Biochemist: The target is phospholipase A2 from Pseudonocardiaceae.

Target sequence: MTATARFTRRLAGTTAIAASIMLAGGTAQAADIPSVTDQYLYSTSLSSFSQIRNDRPYPTQLDWSSDACSWSPDRPLGYDFTRACHRHDFGYRNYKRQNRFSESARKRIDDKFYSDMKTICAGRWACNSAAWTYYKAVRQFGAS

Starting minibinder: QLSPVEKARELARELVRIGRANAPVVKKLLVYELYEMQEKKVKDNPEKIKKAKEILEKLLKEVE

A model of the two together, with the target as the first chain:
């Protein structure tokens, strides 16, 4: 693979993460899986995360499984938080797998979940109210 | 026919649709809906039901 993944604007959603660095004269590089996890959680837009998730990179080292928002009612007030729930599950499951799932890490993942839901809501107050409620739910019920 | 959770969800949607809801009202209804789902998951475990009720009361106080 080359840096050619950036040849066209039609692939504008493709991130450098999947392409990583390619050094002159280099070979395939080893991934630091905790750093990749954090980049997908905290340095990737929600829309780009969803695109990356479709490709399931590092499939033996990253847990891409999700039961979406199954812990909660389906679409509250008709709003669909599925993409945010996918990233939240990714954070929880991979931090647990990596033995990094402390209470401070959980709080940070939960805060990102709230931010992602608010992005979906785009300023709509009823959606923001549902987002607040789901955030509180993971804060109170998600510690295991 | 409809469970209490389903009824609460339909009430919240109706109140939003007719313009009679505000953020605290919607949050309270959704908190009750979440509690009902948690109660069903824990079924006959009195300690877990008690914890879910304590969390419900805490969340209701945090509304507003």
């Amino acid at each position: 693979m080359t840096a050619t993944a950036r040849f066209t604007r039609r692939l504008a959603g493709t991130t450098a993460i999947a392409a990583s660095i390619m050094l002159a004269g280099g070979t395939a590089q080893a991934a630091d899986i905790p750093s990749v996890t954090d980049q997908y959680l905290y340095s990737t837009s929600l829309s780009s995360f969803s695109q990356i998730r479709n490709d399931r990179p590092y499939p033996t080292q990253l847990d891409w499984s999700s039961d979406a928002c199954s812990w909660s009612p389906d679409r509250p007030l008709g709003y669909d938080f599925t993409r945010a729930c996918h990233r939240h599950d990714f954070g929880y499951r991979n931090y647990k797998r990596q033995n990094r799932f402390s209470e401070s890490a959980r709080k940070r993942i939960d805060d990102k979940f709230y931010s992602d839901m608010k992005t979906i809501c785009a300023g709509r107050w009823a959606c923001n109210s549902a987002a607040w409620t789901y955030y509180k739910a993971v804060r109170q019920f998600g510690a295991s | 026919q409809l469970s209490p959770v389903e009824k609460a969800r339909e009430l919240a949607r109706e109140l939003v649709r007719i313009g009679r809801a505000n953020a605290p009202v919607v949050k309270k209804l959704l908190v009750y809906e979440l509690y009902e789902m948690q109660e069903k998951k824990v079924k006959d475990n009195p300690e877990k039901i008690k914890k879910a009720k304590e969390i419900l009361e805490k969340l209701l106080k945090e509304v507003e």

All structures and binding effects here come from computation rather than measurement.

The first step changes the binder's alanine 52 to valine. What happens?

Structural biologist: The mutation is predicted to improve binding, and it enters the parent sequence, the best design so far. Ala52, in helix 3, has no steady target contact, whereas valine just reaches the target's Phe141, probably adding a little hydrophobic contact.

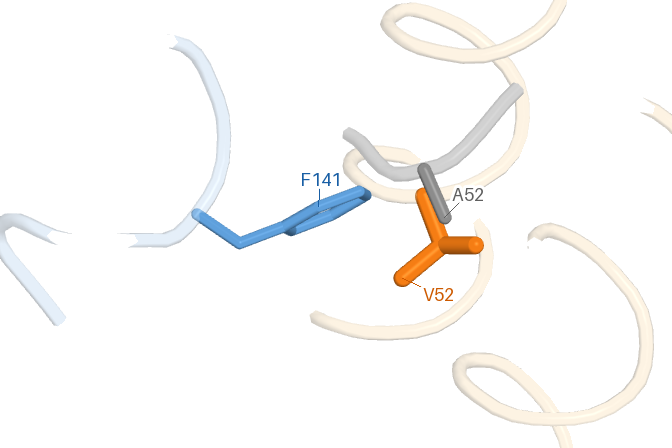
Alanine 52 to valine near Phe141, with the old side chain gray, the new one orange and the target blue. The close-ups each come from a single predicted structure, whose polar contacts are dashed; the text counts only contacts that most of the models share.

Biochemist: What about alanine 23 to proline with leucine 34 to isoleucine?

Structural biologist: The pair is superior by the score, and both are kept. In helix 2, proline rests against the target's Trp125 as alanine does. Ile34 retains target Ser72 and Ala137 but trades Phe141 for Tyr134, while binder Glu33 gains contact with target Pro73. Proline may steady the start of the helix, but neither mutation can be credited alone.

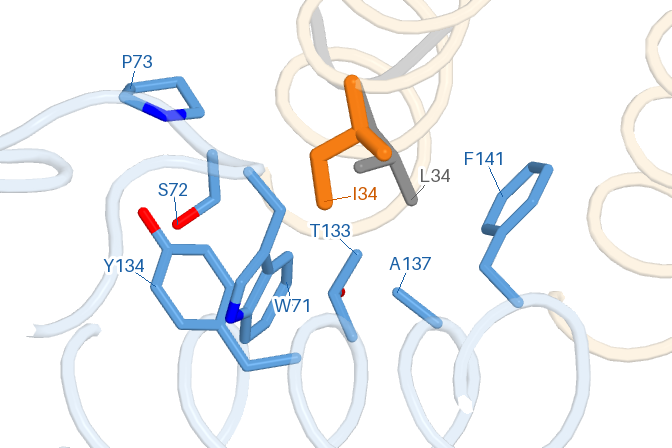
Leucine 34 to isoleucine among target residues including Ser72, Tyr134, Ala137 and Phe141.

Biochemist: And proline 23 to glutamate, valine 31 to isoleucine and leucine 59 to valine?

Structural biologist: Together they are predicted to impair binding. Glu23 still meets target Trp125, Ile31 sits more fully against target Thr133, and binder Tyr35 and Val52 settle against target Phe141. However, the shorter Val59 in helix 3 loses target Lys136, keeping Gln140. That loss, or giving up proline's rigidity, may outweigh the gains.

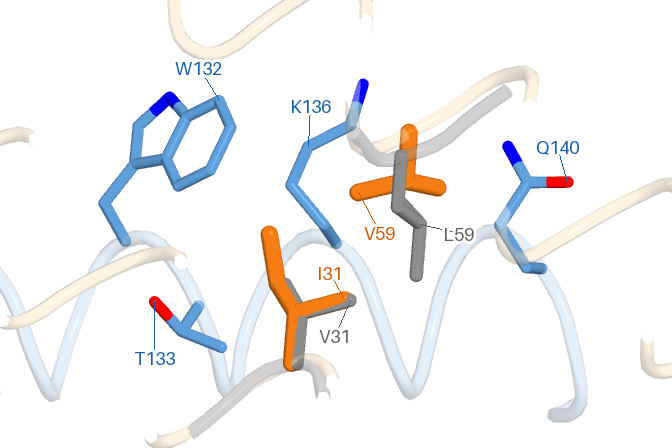
Leucine 59 to valine and valine 31 to isoleucine, with target Thr133, Lys136 and Gln140.

Biochemist: How do arginine 9 to lysine and methionine 37 to isoleucine fare?

Structural biologist: They are predicted to improve binding and join the parent sequence. Position 9, in helix 1, has no lasting target contact either way. In helix 2, Ile37 covers the same target residues as methionine: Trp71, Ser72 and Pro73. A stiffer side chain might suit this loop, though the contacts don't explain the gain.

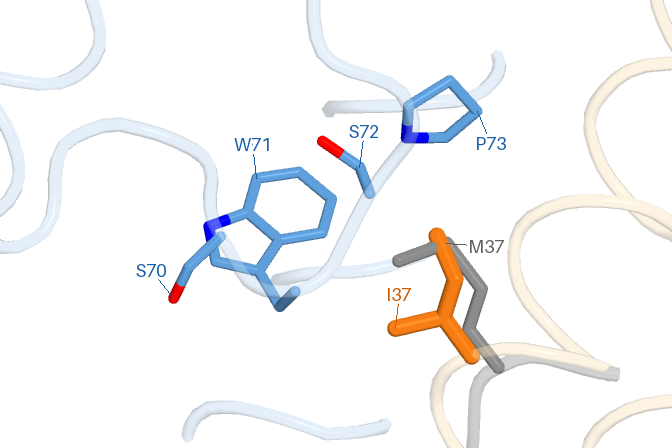
Methionine 37 to isoleucine beside target Trp71, Ser72 and Pro73.

Biochemist: Next comes leucine 30 to methionine with lysine 41 to arginine.

Structural biologist: That helix 2 pair is inferior by the score. Met30 keeps target Pro76, Ala130 and Thr133 and adds Pro73 and Tyr134, but loses Leu77, as does binder Val16. Arg41 leans on target Trp71, where lysine only brushes Ser70 and Trp71, and binder Val31 closes on target Thr133. Uncovering the hydrophobic Leu77 may cost more than these additions return.

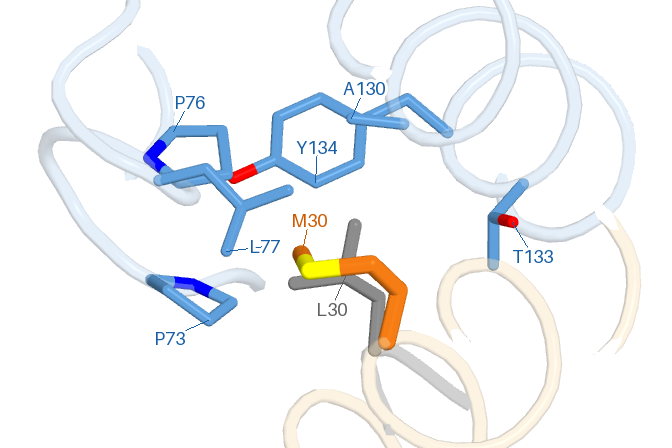
Leucine 30 to methionine, with target Pro73, Pro76, Leu77 and Tyr134.

Biochemist: Proline 23 to phenylalanine and lysine 41 to alanine?

Structural biologist: This step is predicted to impair binding severely. In the parent sequence, Pro23 lies against target Trp125 and Lys41 grazes target Ser70 and Trp71. The variant cannot be placed reliably on the target, so crowding by phenylalanine is only a guess.

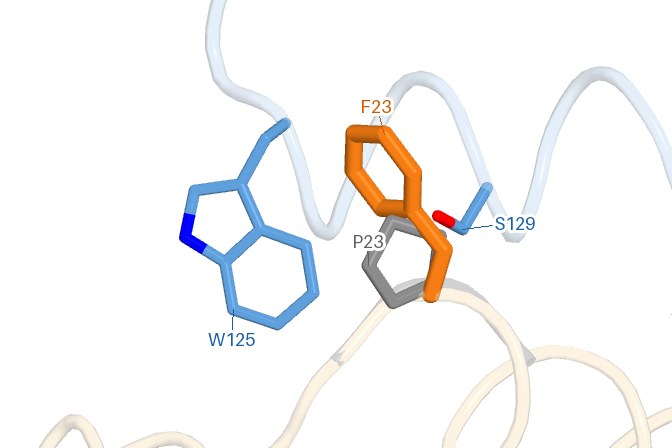
Proline 23 to phenylalanine, with target Trp125 and Ser129.

Biochemist: What of glutamate 33 to lysine and glutamine 38 to lysine?

Structural biologist: The result is far inferior by the score. Beforehand, in helix 2, Glu33 contacts target Pro73, while Gln38 hydrogen-bonds to the backbone of target Trp71 and touches Phe141. The lysines yield no trustworthy bound arrangement. Losing that hydrogen bond or adding positive charge could be responsible.

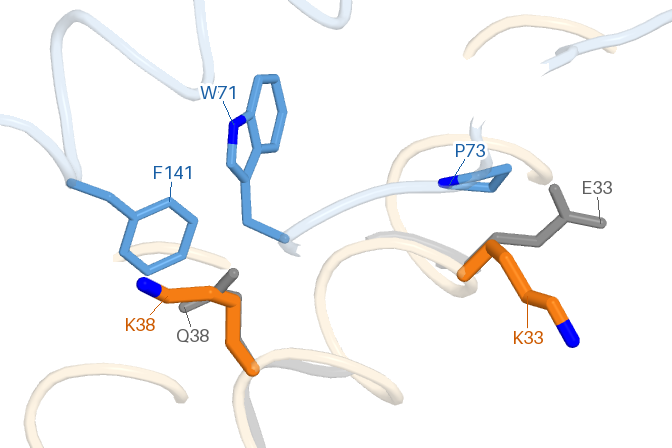
Glutamine 38 to lysine and glutamate 33 to lysine, with target Trp71, Pro73 and Phe141.

Biochemist: Then asparagine 22 to glutamine, lysine 41 to serine and glutamate 62 to aspartate?

Structural biologist: They are predicted to impair binding greatly. The original loop residue Asn22 only skims target Trp125, and Lys41 is similarly peripheral, but Glu62 in helix 3 lies against target Trp132 and forms a salt bridge with Lys136. Aspartate may be too short for that, although the new complex is too uncertain to tell.

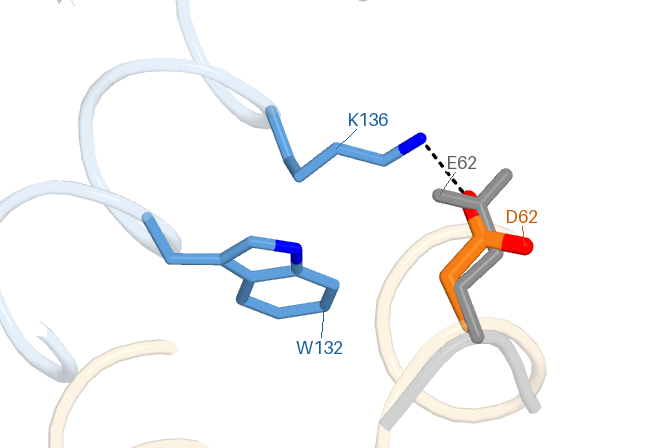
Glutamate 62 to aspartate, with target Trp132 and Lys136.

Biochemist: What does leucine 59 to tyrosine do?

Structural biologist: By the score, it is far inferior. Leucine fits against target Lys136 and Gln140. Tyrosine keeps Lys136 and hydrogen-bonds to the backbone of target Thr133 and Ala137, but loses Gln140. Binder Lys58 also loses Gln140, and binder Val16 loses target Leu77. The bulky ring seems to disturb the wider fit despite its hydrogen bonds.

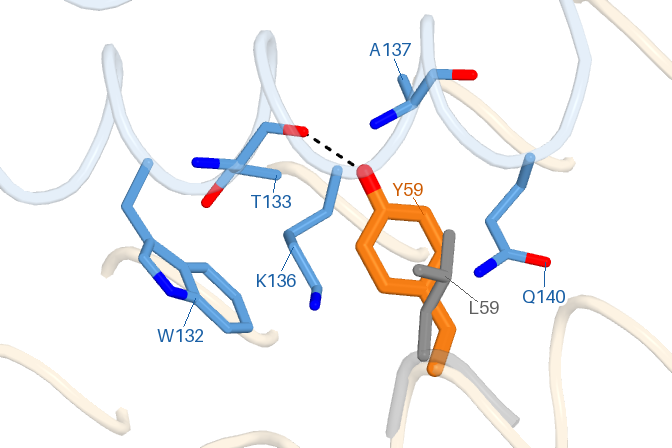
Leucine 59 to tyrosine, with target Thr133, Lys136, Ala137 and Gln140.

Biochemist: How about valine 31 to leucine, lysine 40 to glutamate and lysine 51 to arginine?

Structural biologist: This combination is predicted to improve binding, and all three carry forward. In helix 2, Leu31 nestles against target Thr133, which valine hardly reaches. Positions 40 and 51 stay off the interface. The longer reach may help, but its effect isn't isolated, and Ile31 makes that contact in an inferior variant.

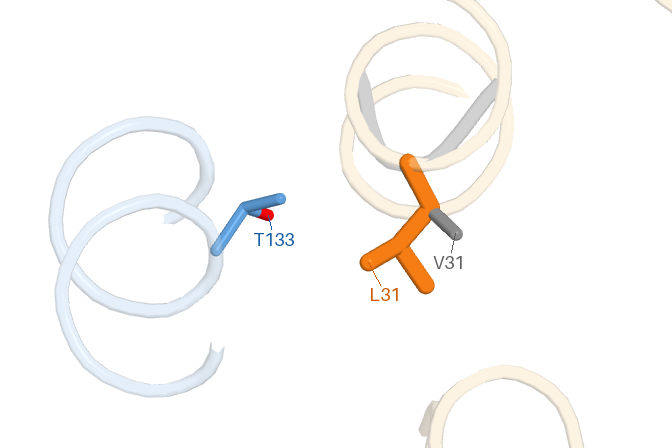
Valine 31 to leucine beside target Thr133.

Biochemist: Lysine 7 to arginine, alanine 21 to glycine and glutamate 36 to phenylalanine?

Structural biologist: That design is much inferior by the score. Positions 7 and 36, in helices 1 and 2, make no steady target contact before or after, and loop residue 21 still grazes target Trp125. The contacts leave the drop unexplained.

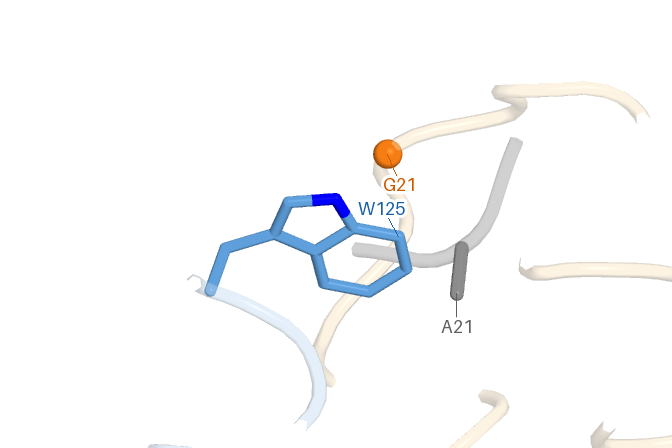
Alanine 21 to glycine near target Trp125, with the old binder laid onto the new pose.

Biochemist: And leucine 2 to glutamate, alanine 21 to glycine and asparagine 22 to glycine?

Structural biologist: These are predicted to impair binding. Position 2 remains off the interface, and residues 21 and 22 keep their faint contact with target Trp125. Glycines might make the binder's loop too flexible.

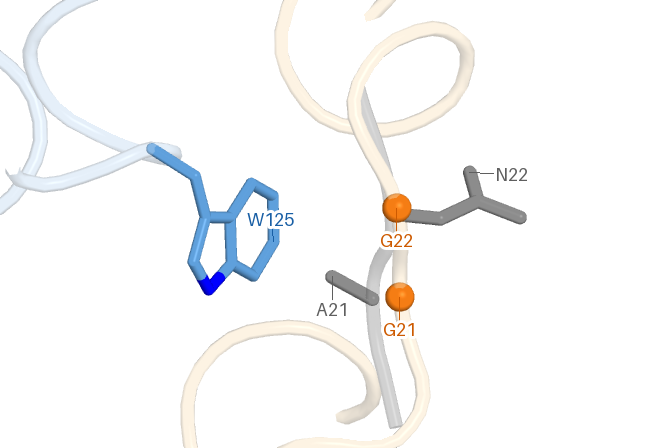
Alanine 21 to glycine and asparagine 22 to glycine near target Trp125.

Biochemist: What follows from valine 16 to leucine with lysine 27 to leucine?

Structural biologist: The pair is predicted to impair binding sharply. Leu16 in helix 1 keeps target Leu77, and Leu27 in helix 2 keeps target Ser129 and Trp132. Elsewhere, binder Val26 loses target Ser129, binder Glu62 loses target Trp132, and binder Ile34 swaps target Ser72 for Thr133. The new shapes may shift how the helices sit.

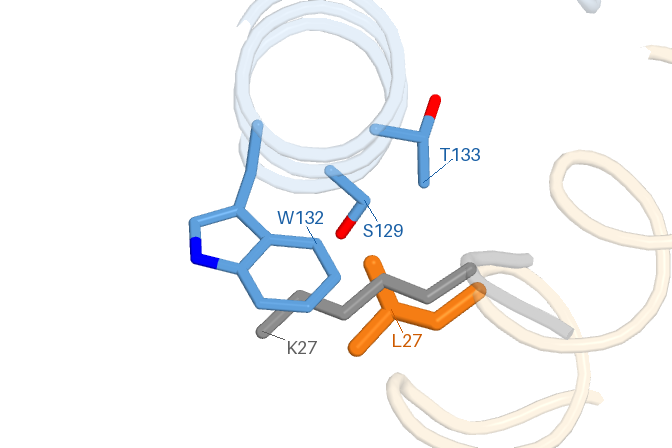
Lysine 27 to leucine, with target Ser129, Trp132 and Thr133.

Biochemist: Lysine 53 to tyrosine?

Structural biologist: Predicted binding is essentially unchanged, so the parent sequence stays. Neither side chain at this helix 3 position engages the target.

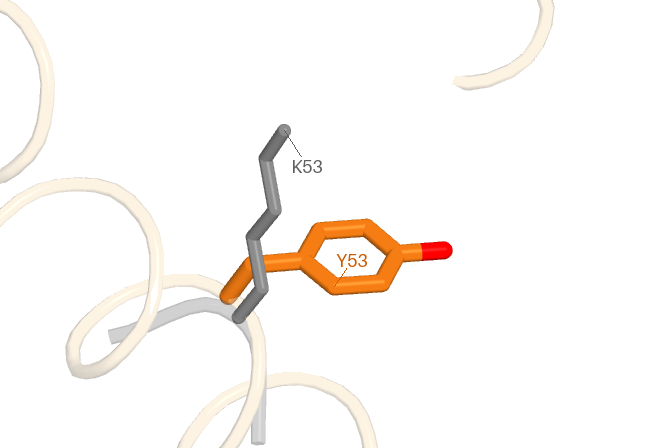
Lysine 53 to tyrosine, with no target residue close enough to draw.

Biochemist: And glutamate 39 to lysine?

Structural biologist: It is inferior by the score. Neither residue, in helix 2, contacts the target steadily, so any explanation is indirect. Reversing the charge might upset the binder's own electrostatics.

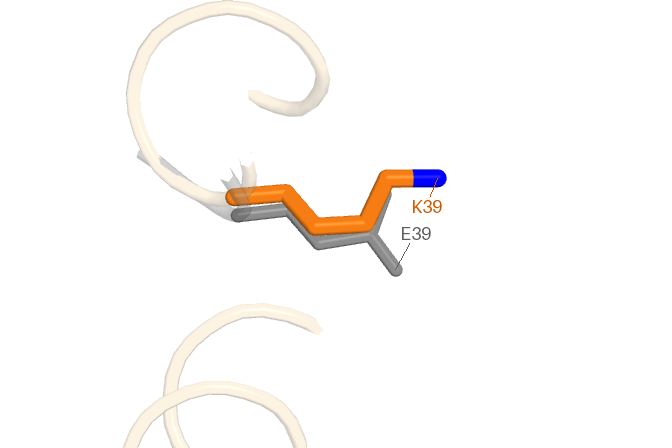
Glutamate 39 to lysine, with no target residue near enough to show.

Biochemist: What about alanine 21 to glycine alone?

Structural biologist: It is predicted to impair binding. Glycine brushes target Trp125 as alanine does, but binder Val16 and Leu30 both lose target Leu77. Alanine may help hold the neighbouring helices in position.

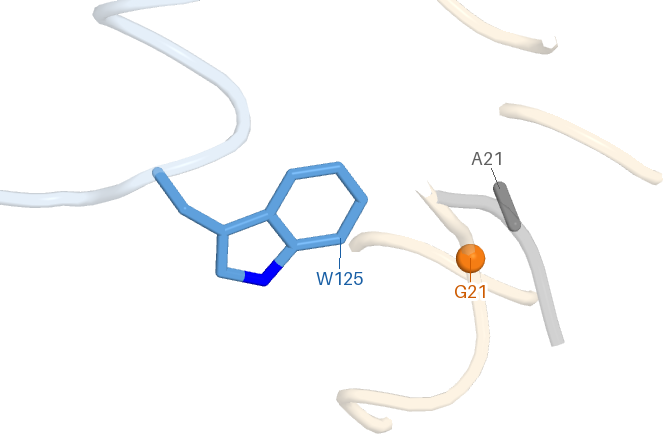
Alanine 21 to glycine beside target Trp125.

Biochemist: And alanine 21 to glycine with just asparagine 22 to glycine?

Structural biologist: That too is inferior by the score. Both positions still skim target Trp125, and binder Val16 and Leu30 again lose target Leu77, consistent with a loosened loop.

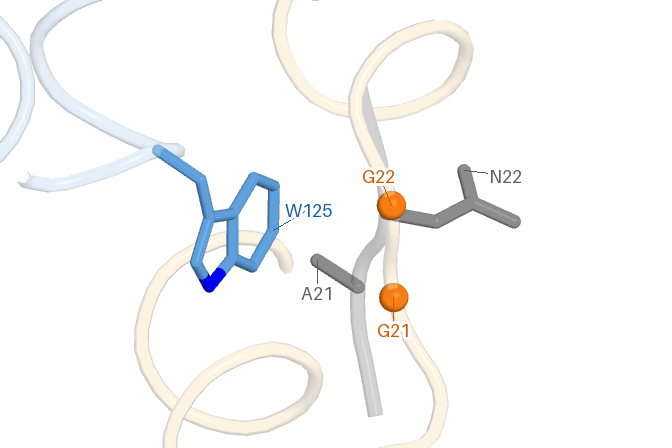
Alanine 21 to glycine and asparagine 22 to glycine beside target Trp125.

Biochemist: Which design is best overall?

Structural biologist: The one from step ten, which is far superior to the start by the score and has a confidently predicted interface. It carries Lys9, Pro23, Leu31, Ile34, Ile37, Glu40, Arg51 and Val52.

Final sequence: QLSPVEKAKELARELVRIGRANPPVVKKLLLYEIYEIQEEKVKDNPEKIKRVKEILEKLLKEVE

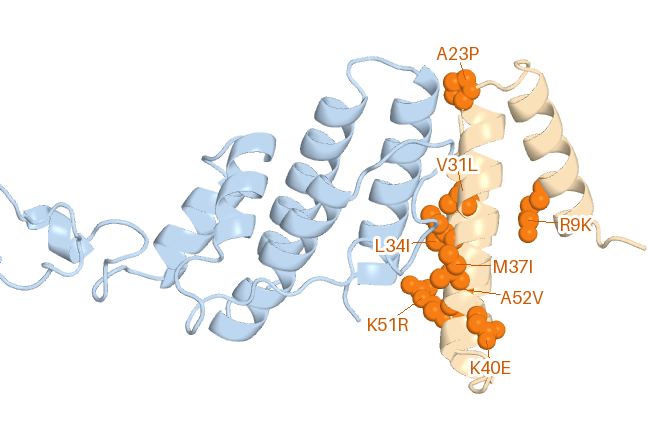
The final complex, with the target pale blue, the binder pale orange and side chains that differ from the start as orange spheres.

Biochemist: So what does this target want from a binder?

Structural biologist: The predictions favor a largely aliphatic face on helix 2. That means Pro23 against target Trp125, Val26 and Leu30 joining helix 1's Val16 over target Leu77, Leu31 on target Thr133, and Ile34 and Ile37 around target Ser72. Helix 3 adds Val52, Ile55 and Leu59 across target Gln140 and Phe141.

They also favor keeping the long polar side chains: Lys27 along target Trp132, Gln38 bonding to the backbone of target Trp71, and Glu62 pairing with target Lys136, though each is changed only alongside other mutations. They disfavor tyrosine at binder position 59, glycine at 21 and lysine at 39, and, less certainly, replacing Pro23 or uncovering the target's Leu77.